Editing a minibinder against an acyltransferase domain

The starting design is a helical, 65-residue minibinder that rests mainly on its first two helices and its C-terminal tail. Its target is a phospholipid/glycerol acyltransferase domain-containing protein from Chloroflexota. None of these binders has been made or assayed, and all structures and outcomes are predictions.

Target sequence: MKFRTLRSIVRFVMNIISDIEVQGLENIPPEHVNILAASNHLGRLDTAALLCVVDREDIIMAVAEKYKNHFLFGAIGRAVDAIWLNRFEADFAALREILVRMKKGGLMVIAPEGTRSKTASLQQGKMGVAFLASKSGYPVVPVALTGTEDAGVIANLKKFRKSKITVKVGEPMTIQIPSGKGREEAMNQATEEIMCQIASMLPESYRGVYKDHPRTKELLNQN

Starting binder sequence: MEEHEEYREFIEEFGFDPEEFFEFLRIFFGIPESFRETFPDFDDPDFFEVFKKENPDAKLNLYVF

The two are predicted to dock like this:
């Protein structure tokens, strides 16, 4: 199935089950400009929501292998030519493929939290996002999702109600990590900055471990 | 193909130095910092066997979705 056909089907289904509000879509550059889109992870509809709002076809995405044969998520993964991750092993081949595709260029989509949130709120971000940004030279675009948490989506479906989904796209960030000493601290600081940028675009209840972070509060006070 | 040839090609393809490659392993596979003290040599033909033996619970720490 061609990508545009699947995207149209996904958009049709998502329009039936949800209302998606998008802000800051202009911060996603055109297809020939490489970016690393860093998003919080709330639920299984996160991928579908992002596919609805993003017009680019050069998506680089890693998806858990367990979804490979799923009728919906498997179809989405195949349409974007997803890199299938074996989450239960040291999967060097998957990480190599991520780096190979980023070297060719595209829109890399990553969840810095590493896993879907069990509380529908931000978890501690992992330094992998900063490592990939530094290694690739890609600017990072923070993305904030609301309304895709599984429990809420299921509850709305049972009541024949549309889920209210928001997608906020922040301004691109340049990540510079020094060589040598101070590198790990710089990666931690970059990871914290990315996560606080995401938190500042989320309602308070979604901010999780970044809710009271001084940098999050600073960003919220900026107009 | 043999795993140690695959990781060596990976290191060369992306220009890892030993410190950066250890950093990569720690970040993406969650290995303990103490493994640095026993992590002798990227050229060891048994590297993957040693890595798996000393880190049996290692798994990828980065998911997109």

A group of binder phenylalanines covers a hydrophobic surface formed by target F92, L95, L99 and F131, bordered by salt bridges to target R96, K135, R183 and E184. The tail reaches toward target H41 and V109. Each trial edits the parent sequence, meaning the best design so far, and is compared with it.

Problem: Binder loop residue F14 lies against target R96, L99 and V100, nearby F16 against target L99, F131 and K135, and tail residue L62 grazes target L85. What does F14R/F16L/L62S do?

Solution: The variant is expected to be a weaker binder and is set aside. It has no reliable placement on the target. Arginine may be unwelcome beside target R96 and a hydrophobic patch, but the edits cannot be judged separately.

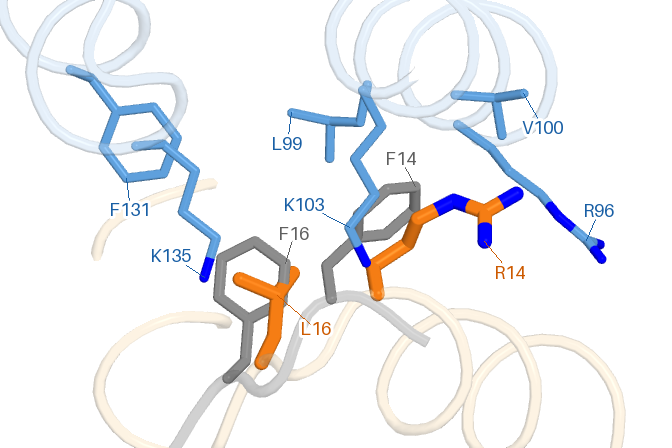
F14R/F16L, with old side chains gray, new ones orange, and target residues including R96, L99, F131 and K135 blue. In every panel, a dashed line is a polar contact in that particular model; the text counts only contacts that most of the models share.

Problem: Binder F16 touches target L99, F131 and K135. In helix 2, F28 meets target L95, G128, F131 and L132, while F29 meets target A90, D91, F92 and L95. How does F16V/F28Y/F29A fare?

Solution: It comes out behind in the prediction, with no trustworthy bound structure, and is dropped. Removing two rings and adding a hydroxyl to a third plausibly disrupts the hydrophobic packing.

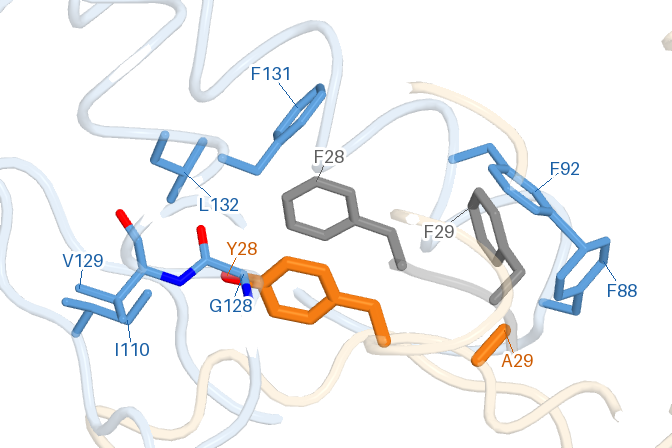
F28Y/F29A beside target F92, G128, F131 and L132.

Problem: The binder's terminal F65 sits against target H41, D46, L50 and V109. What follows from F65Q?

Solution: Predicted binding is about the same, so F65 stays. Glutamine hydrogen-bonds to target T47 and the backbone of target R44, and touches target V63. These polar interactions may offset the lost ring.

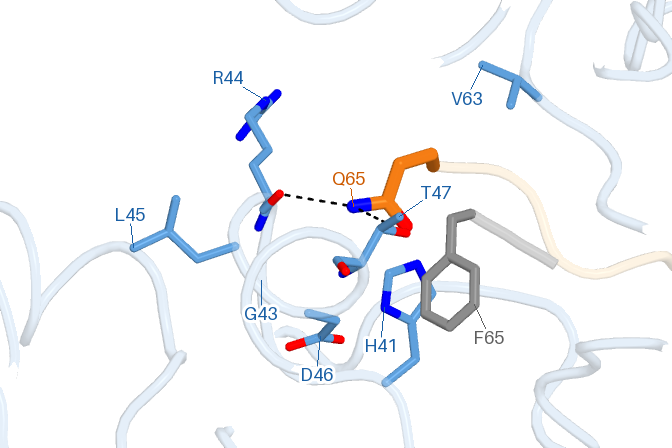
F65Q with target H41, R44, D46, T47 and V63.

Problem: In the binder's tail, Y63 touches target G114. How does Y63W compare?

Solution: It comes out level in the prediction and is not kept. Tryptophan reaches target M108 through A111 and L132, and hydrogen-bonds to the backbone of target V109. Binder F65 loses target L50, so the tail may be trading one fit for another.

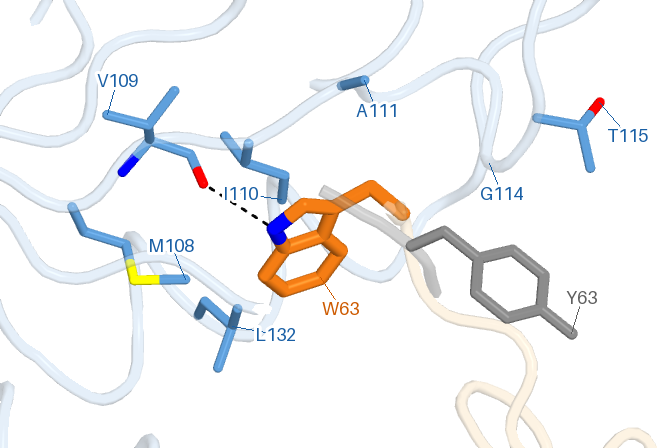
Y63W with target V109, I110, G114 and L132.

Problem: Binder F10, in helix 1, rests on target R96 and L99. What is the effect of F10I?

Solution: This design is expected to be a stronger binder and becomes the parent sequence. Isoleucine keeps the same partners, while binder E6 now meets target F92 and A93. The smaller hydrophobic side chain may let the helix settle closer.

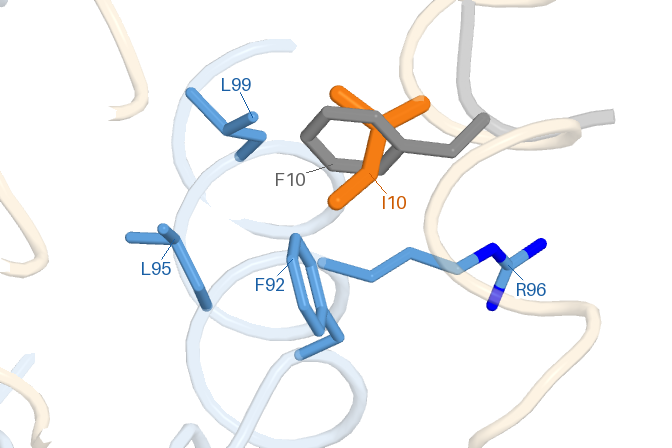
F10I beside target F92, L95, R96 and L99.

Problem: Binder E6, one helical turn away, lies against target F92, A93 and R96. What does E6A do?

Solution: The prediction hardly moves, and E6 remains. Alanine touches the same residues, suggesting that this packing does not need the carboxylate.

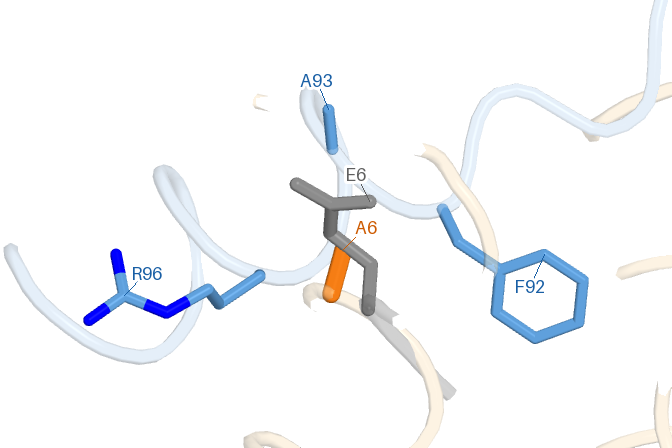
E6A with target F92, A93 and R96.

Problem: Binder Y7 in helix 1 and L25 in helix 2 both touch target F92, and binder L62 now touches target I110. How does Y7S/L25Q/L62V fare?

Solution: It is expected to be a weaker binder and is discarded. No dependable binding arrangement emerges. Two polar replacements near target F92 and a shorter tail side chain may remove too much hydrophobic surface, though each edit's share is unknown.

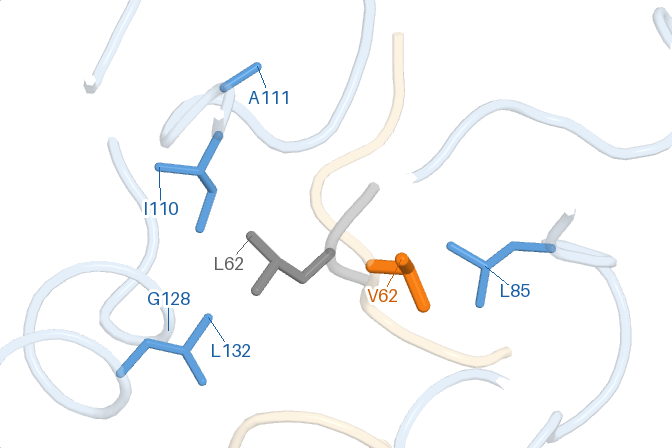
L62V with target L85, I110, A111 and L132.

Problem: Binder K59, in the tail, lies along target R87 and E89. Does K59Q change the outlook?

Solution: Predicted binding is essentially unchanged, so K59 stays. Glutamine leans on target F88 instead, and the lysine's charge seems to matter little.

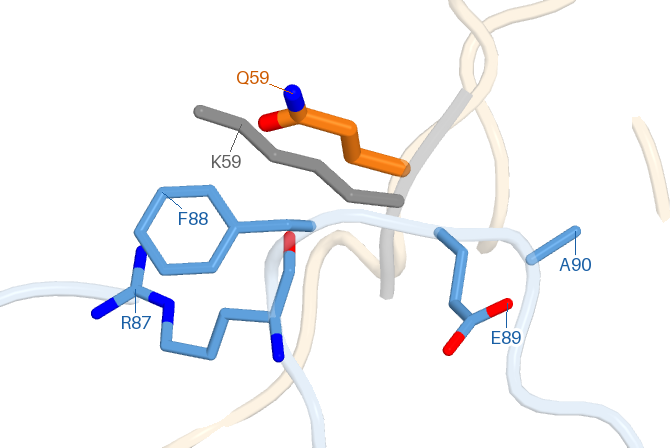
K59Q beside target R87, F88 and E89.

Problem: Binder E23, in helix 2, forms a salt bridge with target R183 and touches target F131 and M187. In helix 4, F48 meets target F92, and F51 meets target A90 and F92. What comes of E23L/F48Y/F51L?

Solution: It comes out ahead in the prediction, and all three edits are carried forward. L23 lies against target R183, E184 and M187, while Y48 and L51 keep touching target F92. Binder D17 now pairs with target R183, which may free position 23 for nonpolar packing, but no single edit can take the credit.

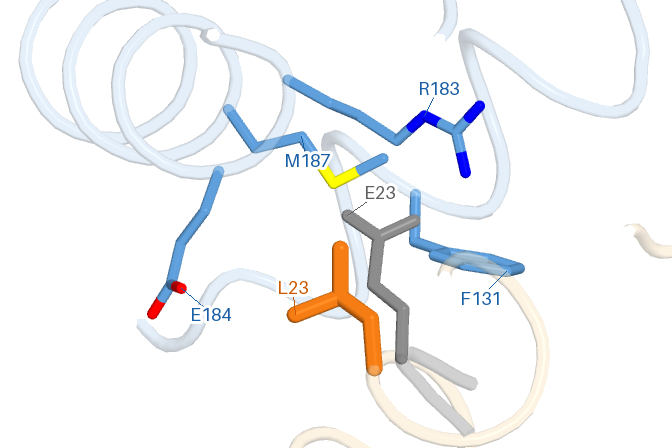
E23L with target F131, R183, E184 and M187.

Problem: In this parent sequence, binder E6 touches target F92 and A93. What does E6A do here?

Solution: It comes out far ahead in the prediction and is adopted. Alanine keeps both partners, binder M1 gains target R96, and binder E3 moves from near target E89 to the likewise acidic target D91. These contacts do not explain so large a gain. Since the same edit was neutral earlier, its value appears to depend on the surrounding sequence.

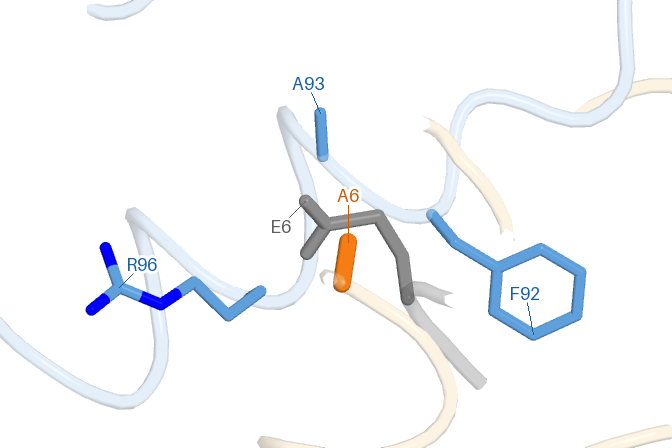
E6A beside target F92, A93 and R96.

Problem: Binder F16 rests on target F131 and K135. In the tail, A58 shares a backbone hydrogen bond with target A90, and Y63 touches target I110, K126 and G128. How does F16Y/A58L/Y63F compare?

Solution: It is expected to be a much weaker binder and is not retained. Y16 finds no stable contact, and binder F14 leaves target L99, V100 and K103 for target F131 and K135. L58 keeps the backbone bond and leans on target A90, while F63 touches target I110 and A111. The rearranged loop around position 16 is one possible cause.

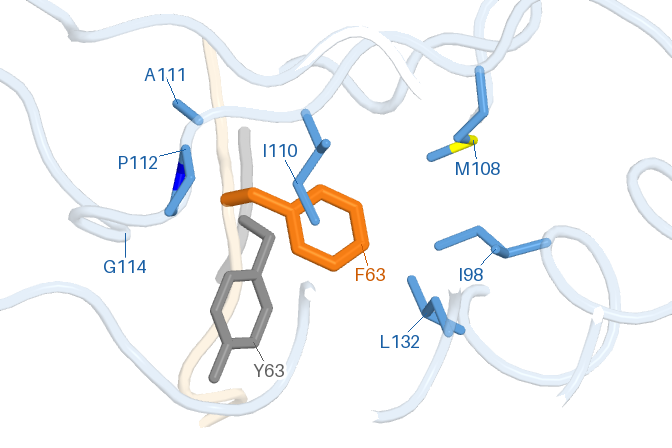
Y63F with target I110, A111, P112 and G114.

Problem: Binder Y63 still touches target I110, K126 and G128. What does Y63F do alone?

Solution: The prediction is roughly a tie, and Y63 stays. Phenylalanine lies against target L85, R87 and G114. The previous loss therefore probably involves F16Y, A58L or the combination of edits.

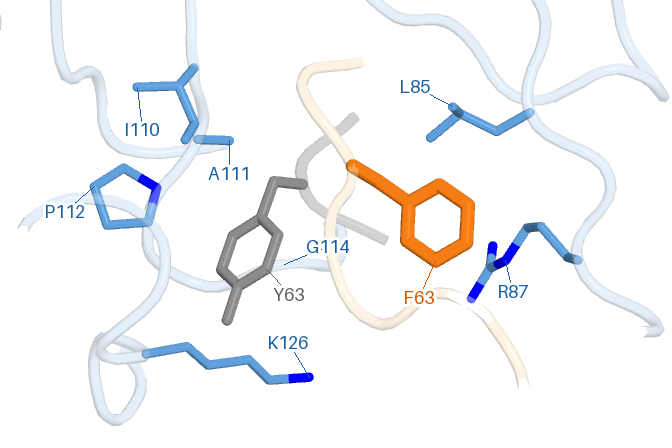
Y63F with target L85, R87, I110 and G114.

Problem: Binder L60, in the tail, touches target D91 and shares a backbone hydrogen bond with target E89. What follows from L60S?

Solution: The result is expected to be a stronger binder, and S60 joins the parent sequence. Serine keeps the backbone bond, touches target L85 and hydrogen-bonds to the backbone of target N86, E89 and D91. Binder L62 also gains target I98. A small hydroxyl side chain probably suits this target loop because it can engage backbone groups that leucine cannot.

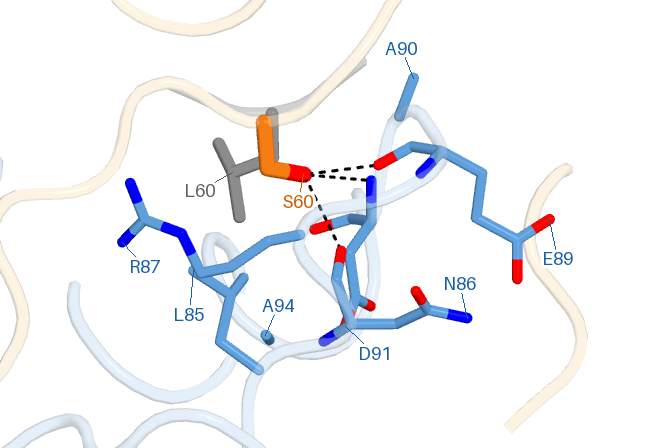
L60S with target L85, N86, E89 and D91.

Problem: Binder E9, in helix 1, forms a salt bridge with target R96, and F24, in helix 2, touches target L95 and F131. Binder Y63 lies among target I110, A111, P112, G114, K126 and G128, hydrogen-bonding to the G128 backbone. How does E9K/F24A/Y63F fare?

Solution: It comes out about even in the prediction, leaving the parent sequence unchanged. K9 touches target R96 without a salt bridge, A24 keeps only target F131, and F63 loses the hydrogen bond and target G114. Binder E13 now pairs with target R96, and binder S60 gains a backbone bond to target R87, which may compensate.

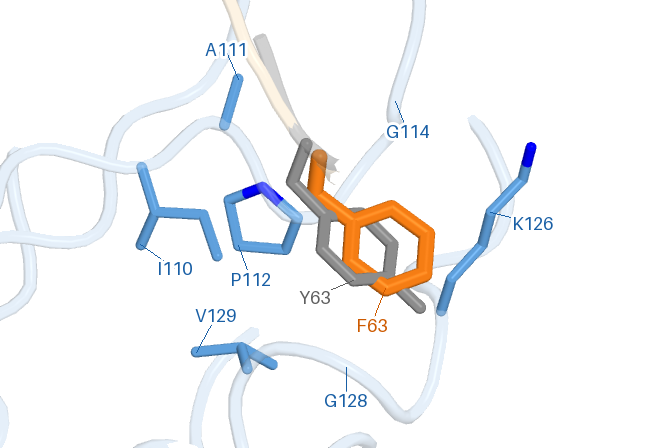
Y63F with target I110, P112, K126 and G128.

Problem: Binder E3, in helix 1, sits close to the like charge of target D91 and hydrogen-bonds to the backbone of target F92 and A93. Binder Y7 touches target F92, and Y63 sits by target I110 and K126, bonded to the backbone of target G128. What does E3Q/Y7L/Y63E do?

Solution: This variant comes out ahead in the prediction, and its edits are kept. Q3 retains the bonds to the backbone and adds one to target D91, while L7 stays on target F92. E63 keeps tyrosine's neighbors and hydrogen-bonds to the backbone of both target G128 and V129. Relief of charge repulsion and a carboxylate facing backbone amides could each help, though neither is tested alone.

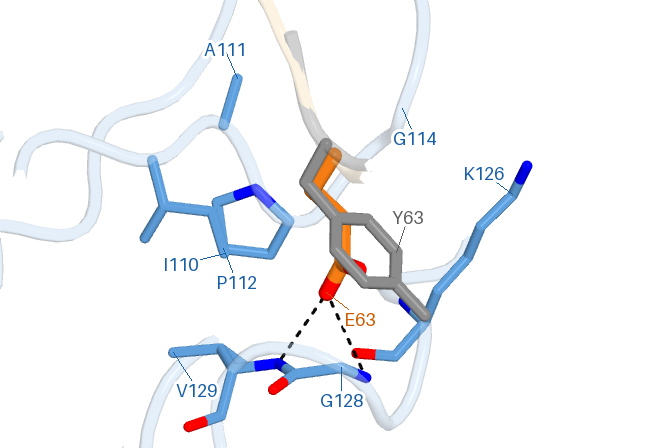
Y63E with target I110, K126, G128 and V129.

The best design overall carries E3Q/A at neither extreme of size in its new side chains; its full set of edits is E3Q/E6A/Y7L/F10I/E23L/F48Y/F51L/L60S/Y63E. It is expected to be a much stronger binder than the start, and its interface is predicted with confidence.

Final binder sequence: MEQHEALREIIEEFGFDPEEFFLFLRIFFGIPESFRETFPDFDDPDFYEVLKKENPDAKSNLEVF

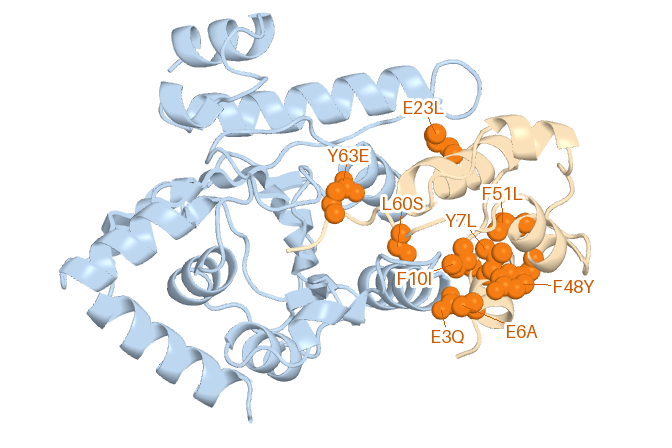
The final complex, with the target pale blue, the binder pale orange and side chains that differ from the start as orange spheres.

The predictions favor hydrophobic cover over target F92, L95, L99 and F131. Binder F14, F16, F28 and F29 supply aromatic rings, while helix 1 does well with smaller side chains: isoleucine at 10 and, depending on context, alanine at 6. Glutamine at 3, leucine at 7, 23 and 51, and tyrosine at 48 are supported only as parts of combined edits. At the rim, binder acids pair with target R96, K135 and R183.

In the binder's tail, the predictions favor side chains that hydrogen-bond to the target backbone, most clearly serine at 60 and possibly glutamate at 63. Positions 59 and 65 tolerate glutamine, and swapping aromatic rings at 63 brings no predicted gain. They disfavor combinations that replace the phenylalanines at 14, 16, 28 and 29, or that make 7 and 25 polar while shrinking L62.